# Substitutions in a minibinder against pdtaR

The target was the putative transcriptional regulatory protein pdtaR from Pseudomonadota.

Target sequence: MTSANDAAGSPRRILIIEDEVLIGVLLEDMLMDLGYQVVDTVARIEDAAARVATSDFDAAVLDLNLNGQSSLPVADILISRNVPLIFVTGYGAQGLPARYQTVPVLQKPFRQEDLERHLKAVFAGA

Starting binder sequence: MSPEEIKRWIRSIFGGMSRDQAIRVFSRLVLRAKSPEHALEFIDFMNPPPDVREEYRRVLRAKQ

In silico complex, binder last:
């Protein structure tokens, strides 16, 4: 089976949390090209906090900064629910608390191959 | 990463797309744009070749 599909052959479902519209659309396109389903793209931290409470996705791609605010509270919700996540950042991930040390970081600028590599890693323990 | 580096990165991604991929991605961007003016600003930002620019304009007109 591929990393883009679960054991039943259905596309793995990805939630995108990204405040820059163009970056969000690029992530959607890359994920779809890789065979994933994008269930939603959410831009505001308040909306993201509500959205991650659902169970209709298998992993999240989460920008560390949403409109100037840290997205780590949203990351903590995902971790508490055992939902895999990938961070996206343009400023680096230095200083992240130890609880995030196993979370892959997608550094801007990134390529589709970088996104694919991180997704394979987050689903490899399934 | 500076704002200018981000802009160059985004232009390079779109410049590397096939025509069909670029049109598909722009169609999704139009659905998320705050206004037709925001989508027009994107077209100007990308400064695409005339034939791609015309296809972007057709997509924008069809979505309005």
């Amino acid at each position: 089976m591929t990393s883009a599909n679960d054991a039943a052959g259905s596309p793995r479902r990805i939630l995108i949390i990204e405040d820059e519209v163009l970056i969000g659309v690029l992530l959607e396109d890359m994920l779809m090209d890789l065979g994933y389903q994008v269930v939603d793209t959410v831009a505001r931290i308040e909306d993201a906090a509500a959205r991650v409470a659902t169970s209709d996705f298998d992993a999240a791609v989460l920008d560390l900064n949403l409109n100037g605010q840290s997205s780590l509270p949203v990351a903590d919700i995902l971790i508490s629910r055992n939902v895999p996540l990938i961070f996206v950042t343009g400023y680096g991930a230095q200083g992240l608390p130890a609880r995030y040390q196993t979370v892959p970081v997608l550094q801007k600028p990134f390529r589709q191959e970088d996104l694919e590599r991180h997704l394979k890693a987050v689903f490899a323990g399934a | 990463m500076s704002p200018e580096e981000i802009k160059r990165w985004i232009r390079s991604i779109f410049g590397g797309m096939s025509r069909d991929q670029a049109i598909r991605v722009f169609s999704r961007l139009v659905l998320r744009a705050k206004s037709p003016e925001h989508a027009l600003e994107f077209i100007d930002f990308m400064n695409p070749p005339p034939d791609v620019r015309e296809e972007y304009r057709r997509v924008l007109r069809a979505k309005q």

All structures and outcomes here came from computational predictions, and no affinity was measured.

## The first helix and its neighbors

The first variant changed binder tryptophan 9 to phenylalanine. From the first helix, the tryptophan lay against target Ile23, Lys108, Pro109 and Phe110 and hydrogen-bonded to the Phe110 backbone. The substitution was computed to be unfavorable, so the starting design remained the incumbent, the best design so far. No reliable binding pose emerged, leaving the cause uncertain, although phenylalanine has a smaller ring and lacks tryptophan's hydrogen-bond donor.

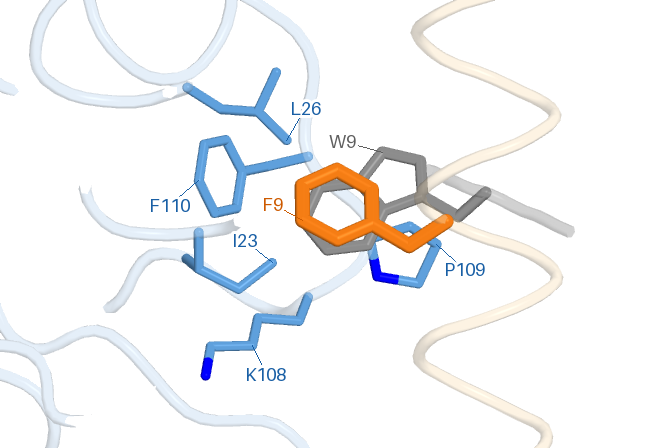
Tryptophan 9 to phenylalanine, with the old side chain in gray, the new in orange, and target Ile23, Leu26, Lys108, Pro109 and Phe110 in blue. Here and below, any dashes link polar atoms that lie close in one sampled model; the discussion ignores those that don't recur across predictions.

The next variant combined isoleucine 13 to glutamate with leucine 29 to valine, on the binder's first and second helices. The isoleucine had touched target Leu26, and the leucine target Leu22. The pair was computed to be roughly neutral and was not kept. Glu13 reached target Leu26 and Met30, Val29 shifted to target Val25, and binder Met1 lost its backbone hydrogen bond to target Gly90. Gains and losses may have canceled.

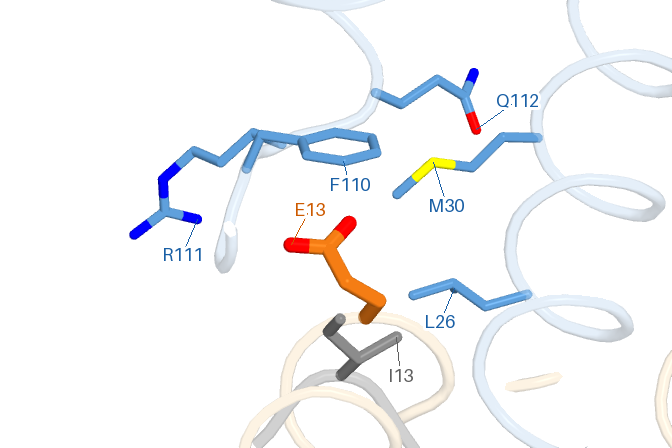
Isoleucine 13 to glutamate, near target Leu26, Met30 and Phe110.

## The second helix

Methionine 17 to arginine, in a binder loop, came together with arginine 28 to lysine on the second helix. Met17 had only grazed target Asp29, while Arg28 formed salt bridges with target Glu28 and Asp29. The computed effect was negligible, and the incumbent stayed. Arg17 paired with Asp29 and hydrogen-bonded to target Gln112, whereas Lys28 merely rested on target Val25, so one charge pairing may have substituted for another.

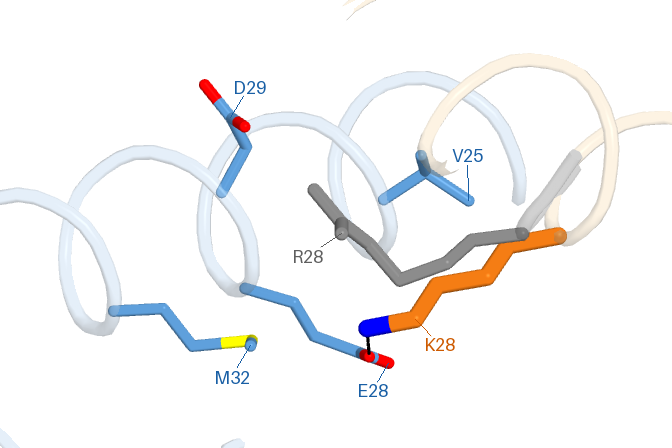
Arginine 28 to lysine, beside target Val25, Glu28 and Asp29.

Another variant joined phenylalanine 26 to glycine with leucine 29 to valine. Binder Phe26 had no consistent target contact, and Leu29 touched target Leu22. This combination was computed to be strongly favorable and became the incumbent. Val29 met target Leu22 and Val25, while Gly26 still made no lasting contact. Removing bulk may have let the helix settle better, but the modest contact changes did not explain so large a gain, and neither substitution was tested alone.

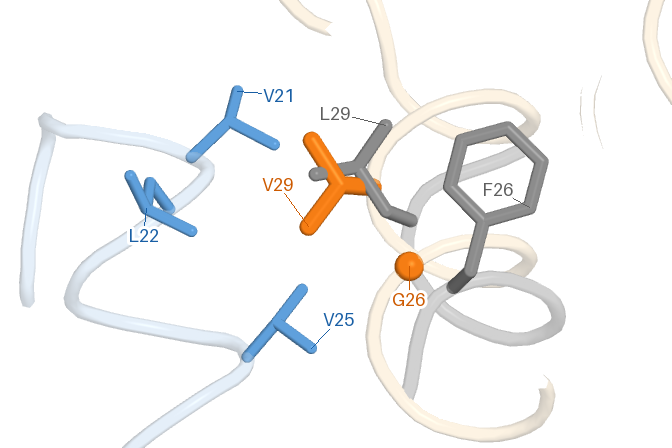
Leucine 29 to valine and phenylalanine 26 to glycine, with target Val21, Leu22 and Val25.

Arginine 32 to isoleucine altered a binder residue that leaned on target Val25 and formed a salt bridge with Glu28. It was computed to be unfavorable and was dropped. Ile32 touched only target Val21. The missing salt bridge was one possible cause, and another was isoleucine's branching next to the backbone, which restricts its fit in a helix.

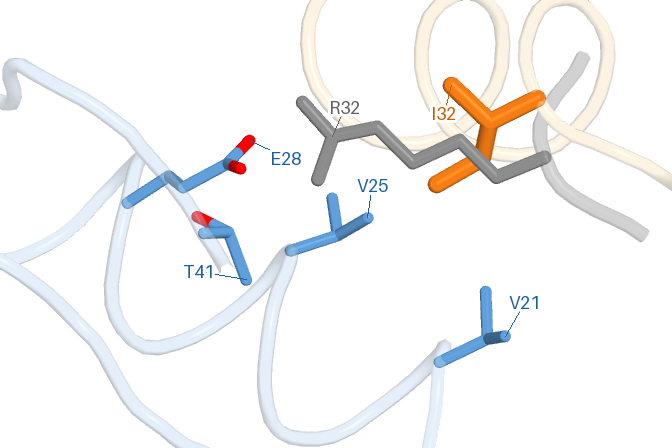
Arginine 32 to isoleucine, near target Val21, Val25, Glu28 and Thr41.

## The target's Pro109 loop and helical face

Tryptophan 9 to glutamine replaced the binder ring that spanned target Ile23, Lys108, Pro109 and Phe110. The result was computed to be strongly unfavorable, and tryptophan stayed. Gln9 reached only Pro109, and binder Met1 came away from Lys108 and Pro109. Glutamine can donate a hydrogen bond, but it probably could not supply the ring's broad nonpolar surface.

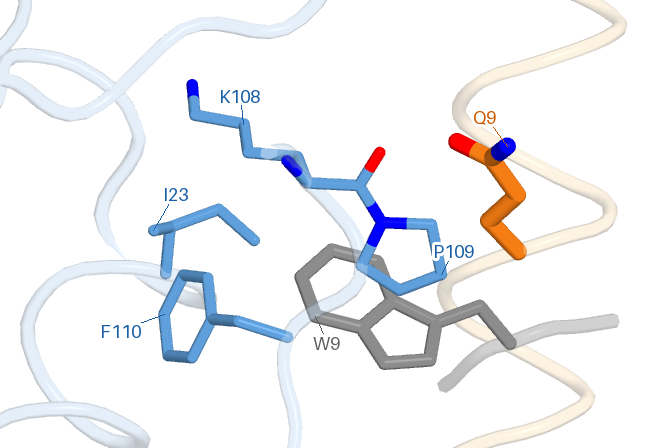
Tryptophan 9 to glutamine, with target Ile23, Lys108, Pro109 and Phe110.

Arginine 32 to leucine revisited the binder residue touching target Val25 and Glu28. Computed to be about neutral, it was not adopted. Leu32, like isoleucine, contacted only target Val21. The salt bridge therefore seemed dispensable, and isoleucine's penalty more likely reflected its shape or its lesser preference for helices.

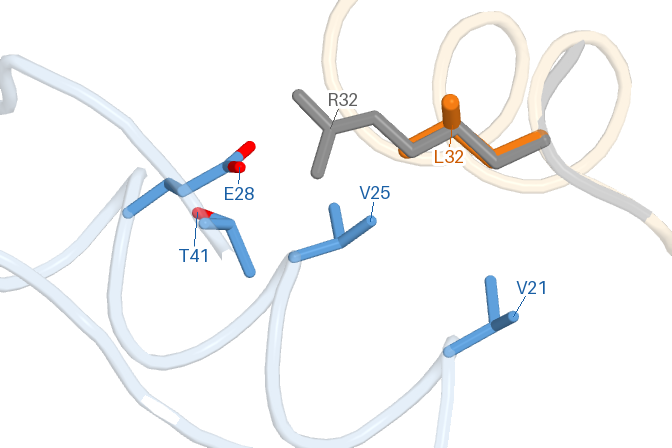
Arginine 32 to leucine, near target Val21, Val25, Glu28 and Thr41.

On the binder's second helix, glutamine 21 to glutamate changed a side chain hydrogen-bonded to target Asp29. The computed outcome was essentially unchanged, and the incumbent stood. Glu21 lost that bond and sat near the like charge of target Asp33. These contacts did not explain why no penalty appeared.

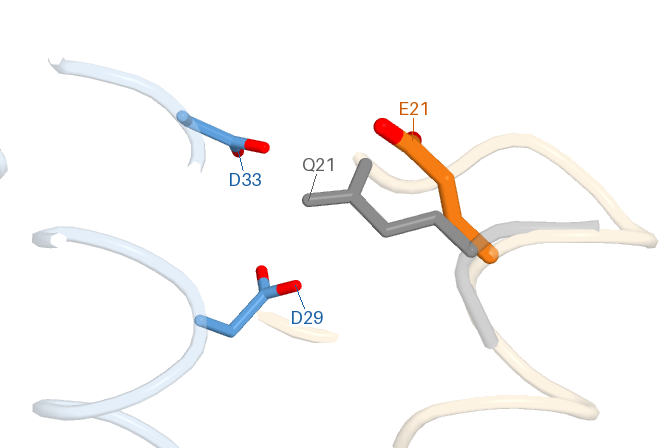
Glutamine 21 to glutamate, facing target Asp29 and Asp33.

Tryptophan 9 to methionine put a flexible nonpolar chain where the binder's ring met target Ile23, Lys108, Pro109 and Phe110. This was computed to be unfavorable and was set aside. Met9 kept all those partners except Phe110, and binder Met1 lost target Pro109. Hydrophobicity alone was apparently not enough.

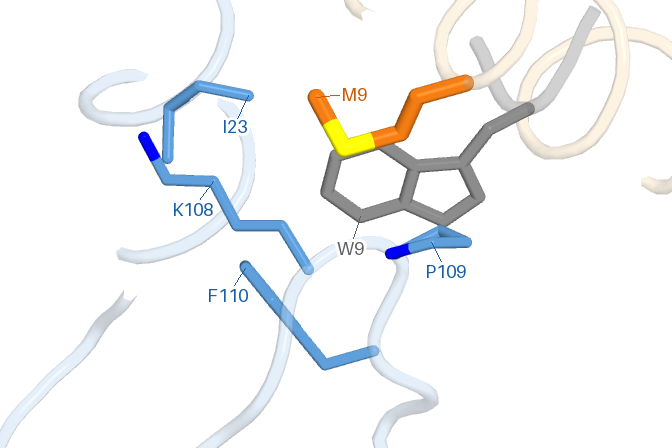
Tryptophan 9 to methionine, beside target Ile23, Lys108, Pro109 and Phe110.

Tryptophan 9 to valine placed a short, branched residue against the same target patch. The variant was computed to be unfavorable, leaving the incumbent in place. Val9 touched only target Pro109, which binder Met1 again lost. Taken together, the replacements suggested that this site suited tryptophan's particular size and flat shape.

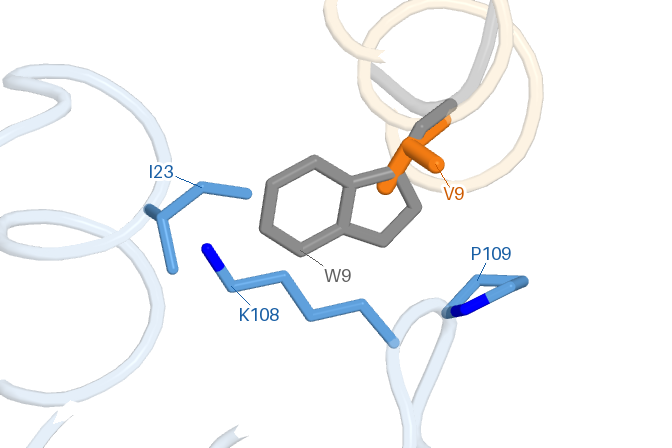
Tryptophan 9 to valine, with the old binder overlaid on the new pose near target Ile23, Lys108 and Pro109.

Glutamine 21 to lysine returned to the binder's hydrogen-bond partner for target Asp29. The substitution was computed to be strongly favorable and was carried forward. Lys21 formed salt bridges with both target Asp29 and Asp33. Those aspartates lay about one helical turn apart, and a long, positive side chain probably engaged both in a way that neither glutamine nor glutamate could.

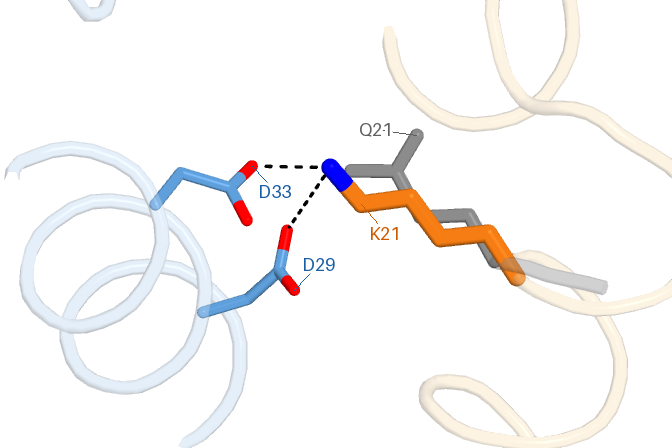
Glutamine 21 to lysine, facing target Asp29 and Asp33.

Next came arginine 28 to leucine, where the binder lay against target Val25 and paired with Glu28. It was computed to make little difference, so arginine remained. Leu28 kept the Val25 contact without the salt bridge, and binder Met1 lost its hydrogen bond to target Gly90. The charge may have been redundant because binder Arg32 also paired with Glu28.

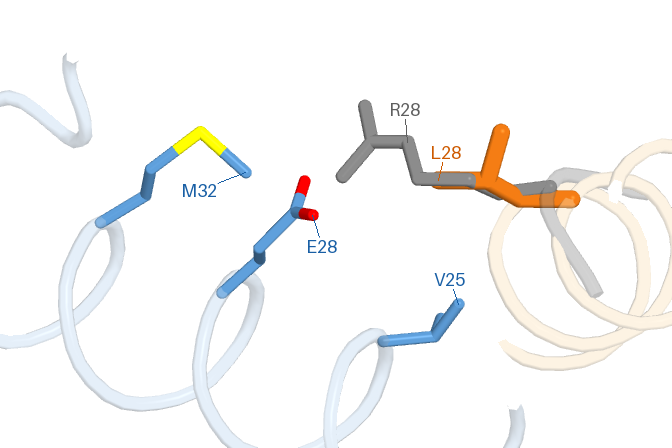
Arginine 28 to leucine, near target Val25, Glu28 and Met32.

## The first helix and the amino terminus

Isoleucine 6 to phenylalanine enlarged a residue on the binder's first helix that had no persistent target contact. Computed to be favorable, this variant became the incumbent. Phe6 lay against target Glu20, Leu22 and Ile23, so the longer aromatic side chain probably filled space that isoleucine had not reliably reached.

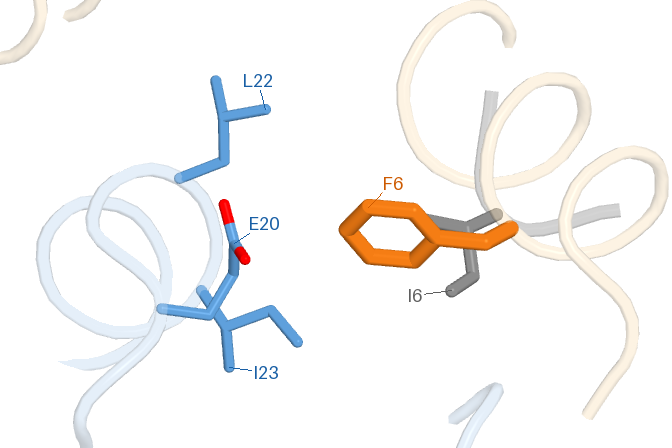
Isoleucine 6 to phenylalanine, beside target Glu20, Leu22 and Ile23.

Farther along that helix, phenylalanine 14 to methionine exchanged a ring that touched target Leu26. The change was computed to be roughly neutral and was not retained. Met14 had no stable target contact, suggesting that the ring contributed little, perhaps because binder Ile13 also covered Leu26.

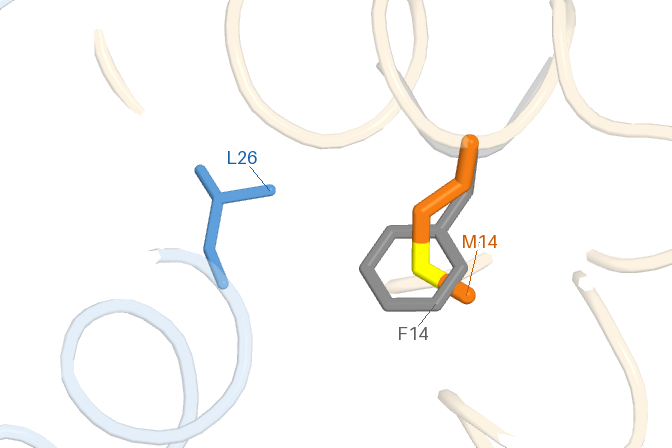
Phenylalanine 14 to methionine, near target Leu26.

Isoleucine 10 to glutamate changed a binder residue resting on target Leu22. The outcome was computed to be strongly unfavorable, and isoleucine stayed. Glu10 still touched Leu22, but binder Phe6 traded target Ile23 for Lys108, and binder Met1 lost its contacts with target Gly90 and Lys108. Pressing a charge against a nonpolar surface likely cost hydration without providing a partner in return.

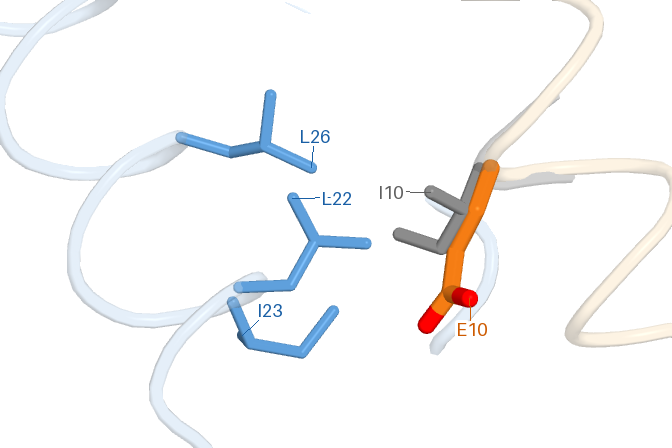
Isoleucine 10 to glutamate, with target Leu22, Ile23 and Leu26.

Methionine 1 to isoleucine altered the binder's terminal residue, which touched target Lys108 and Pro109 and hydrogen-bonded to Gly90. The computed effect was neutral, so methionine was kept. Ile1 preserved those interactions and also nestled against Gly90. The hydrogen bond joined two backbones, which probably helped it survive the exchange.

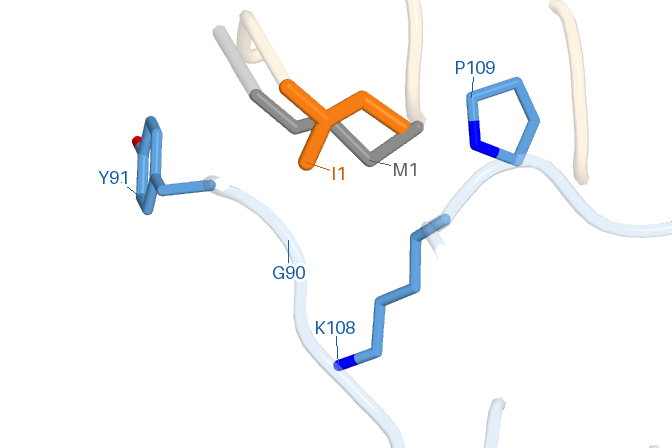
Methionine 1 to isoleucine, near target Gly90, Tyr91, Lys108 and Pro109.

Methionine 1 to isoleucine was then paired with isoleucine 10 to tyrosine. Binder Met1 had contacted target Gly90, Lys108 and Pro109, and Ile10 target Leu22. Together they were computed to be unfavorable, and neither was kept. Ile1 lost Lys108, while Tyr10 touched target Leu22 and Leu26 and hydrogen-bonded to the Leu22 backbone. Since the terminal substitution alone was neutral, tyrosine was the likelier cause, perhaps being too bulky or polar despite its added contacts.

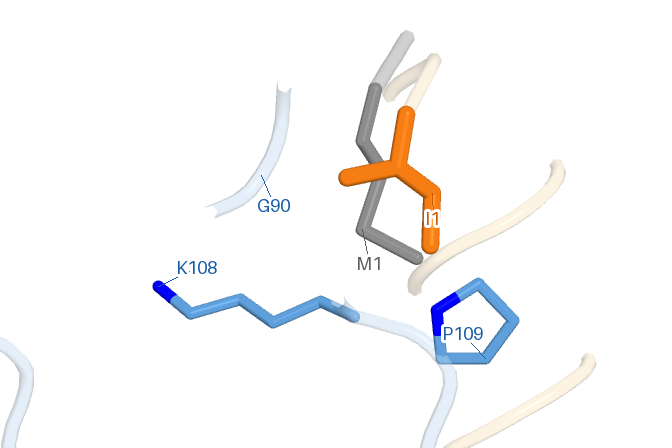
Methionine 1 to isoleucine in the paired variant, with target Gly90, Lys108 and Pro109.

## The whole interface

The best design carried isoleucine 6 to phenylalanine, glutamine 21 to lysine, phenylalanine 26 to glycine and leucine 29 to valine. It was computed to be strongly favorable relative to the start, with a confidently predicted interface.

Final binder sequence: MSPEEFKRWIRSIFGGMSRDKAIRVGSRVVLRAKSPEHALEFIDFMNPPPDVREEYRRVLRAKQ

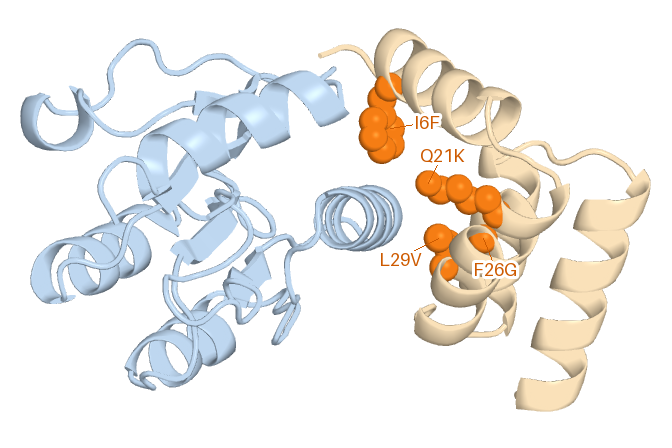
The final complex, with the target in pale blue, the binder in pale orange and the substituted side chains as orange spheres.

The predictions favored nonpolar cover for target Val21, Leu22, Ile23, Val25 and Leu26, including phenylalanine at binder position 6 and isoleucine at 10, with Phe42, Phe45 and Met46 of the binder's third helix also meeting Leu22. They favored tryptophan at 9 against the target's Pro109 loop, lysine at 21 beside target Asp29 and Asp33, and small residues at 26 and 29 as a pair.

Binder positions 1, 14, 28 and 32 each tolerated a nonpolar replacement, although the two arginines were never replaced together. The predictions argued against smaller side chains at position 9, isoleucine at 32, and glutamate or, probably, tyrosine at 10.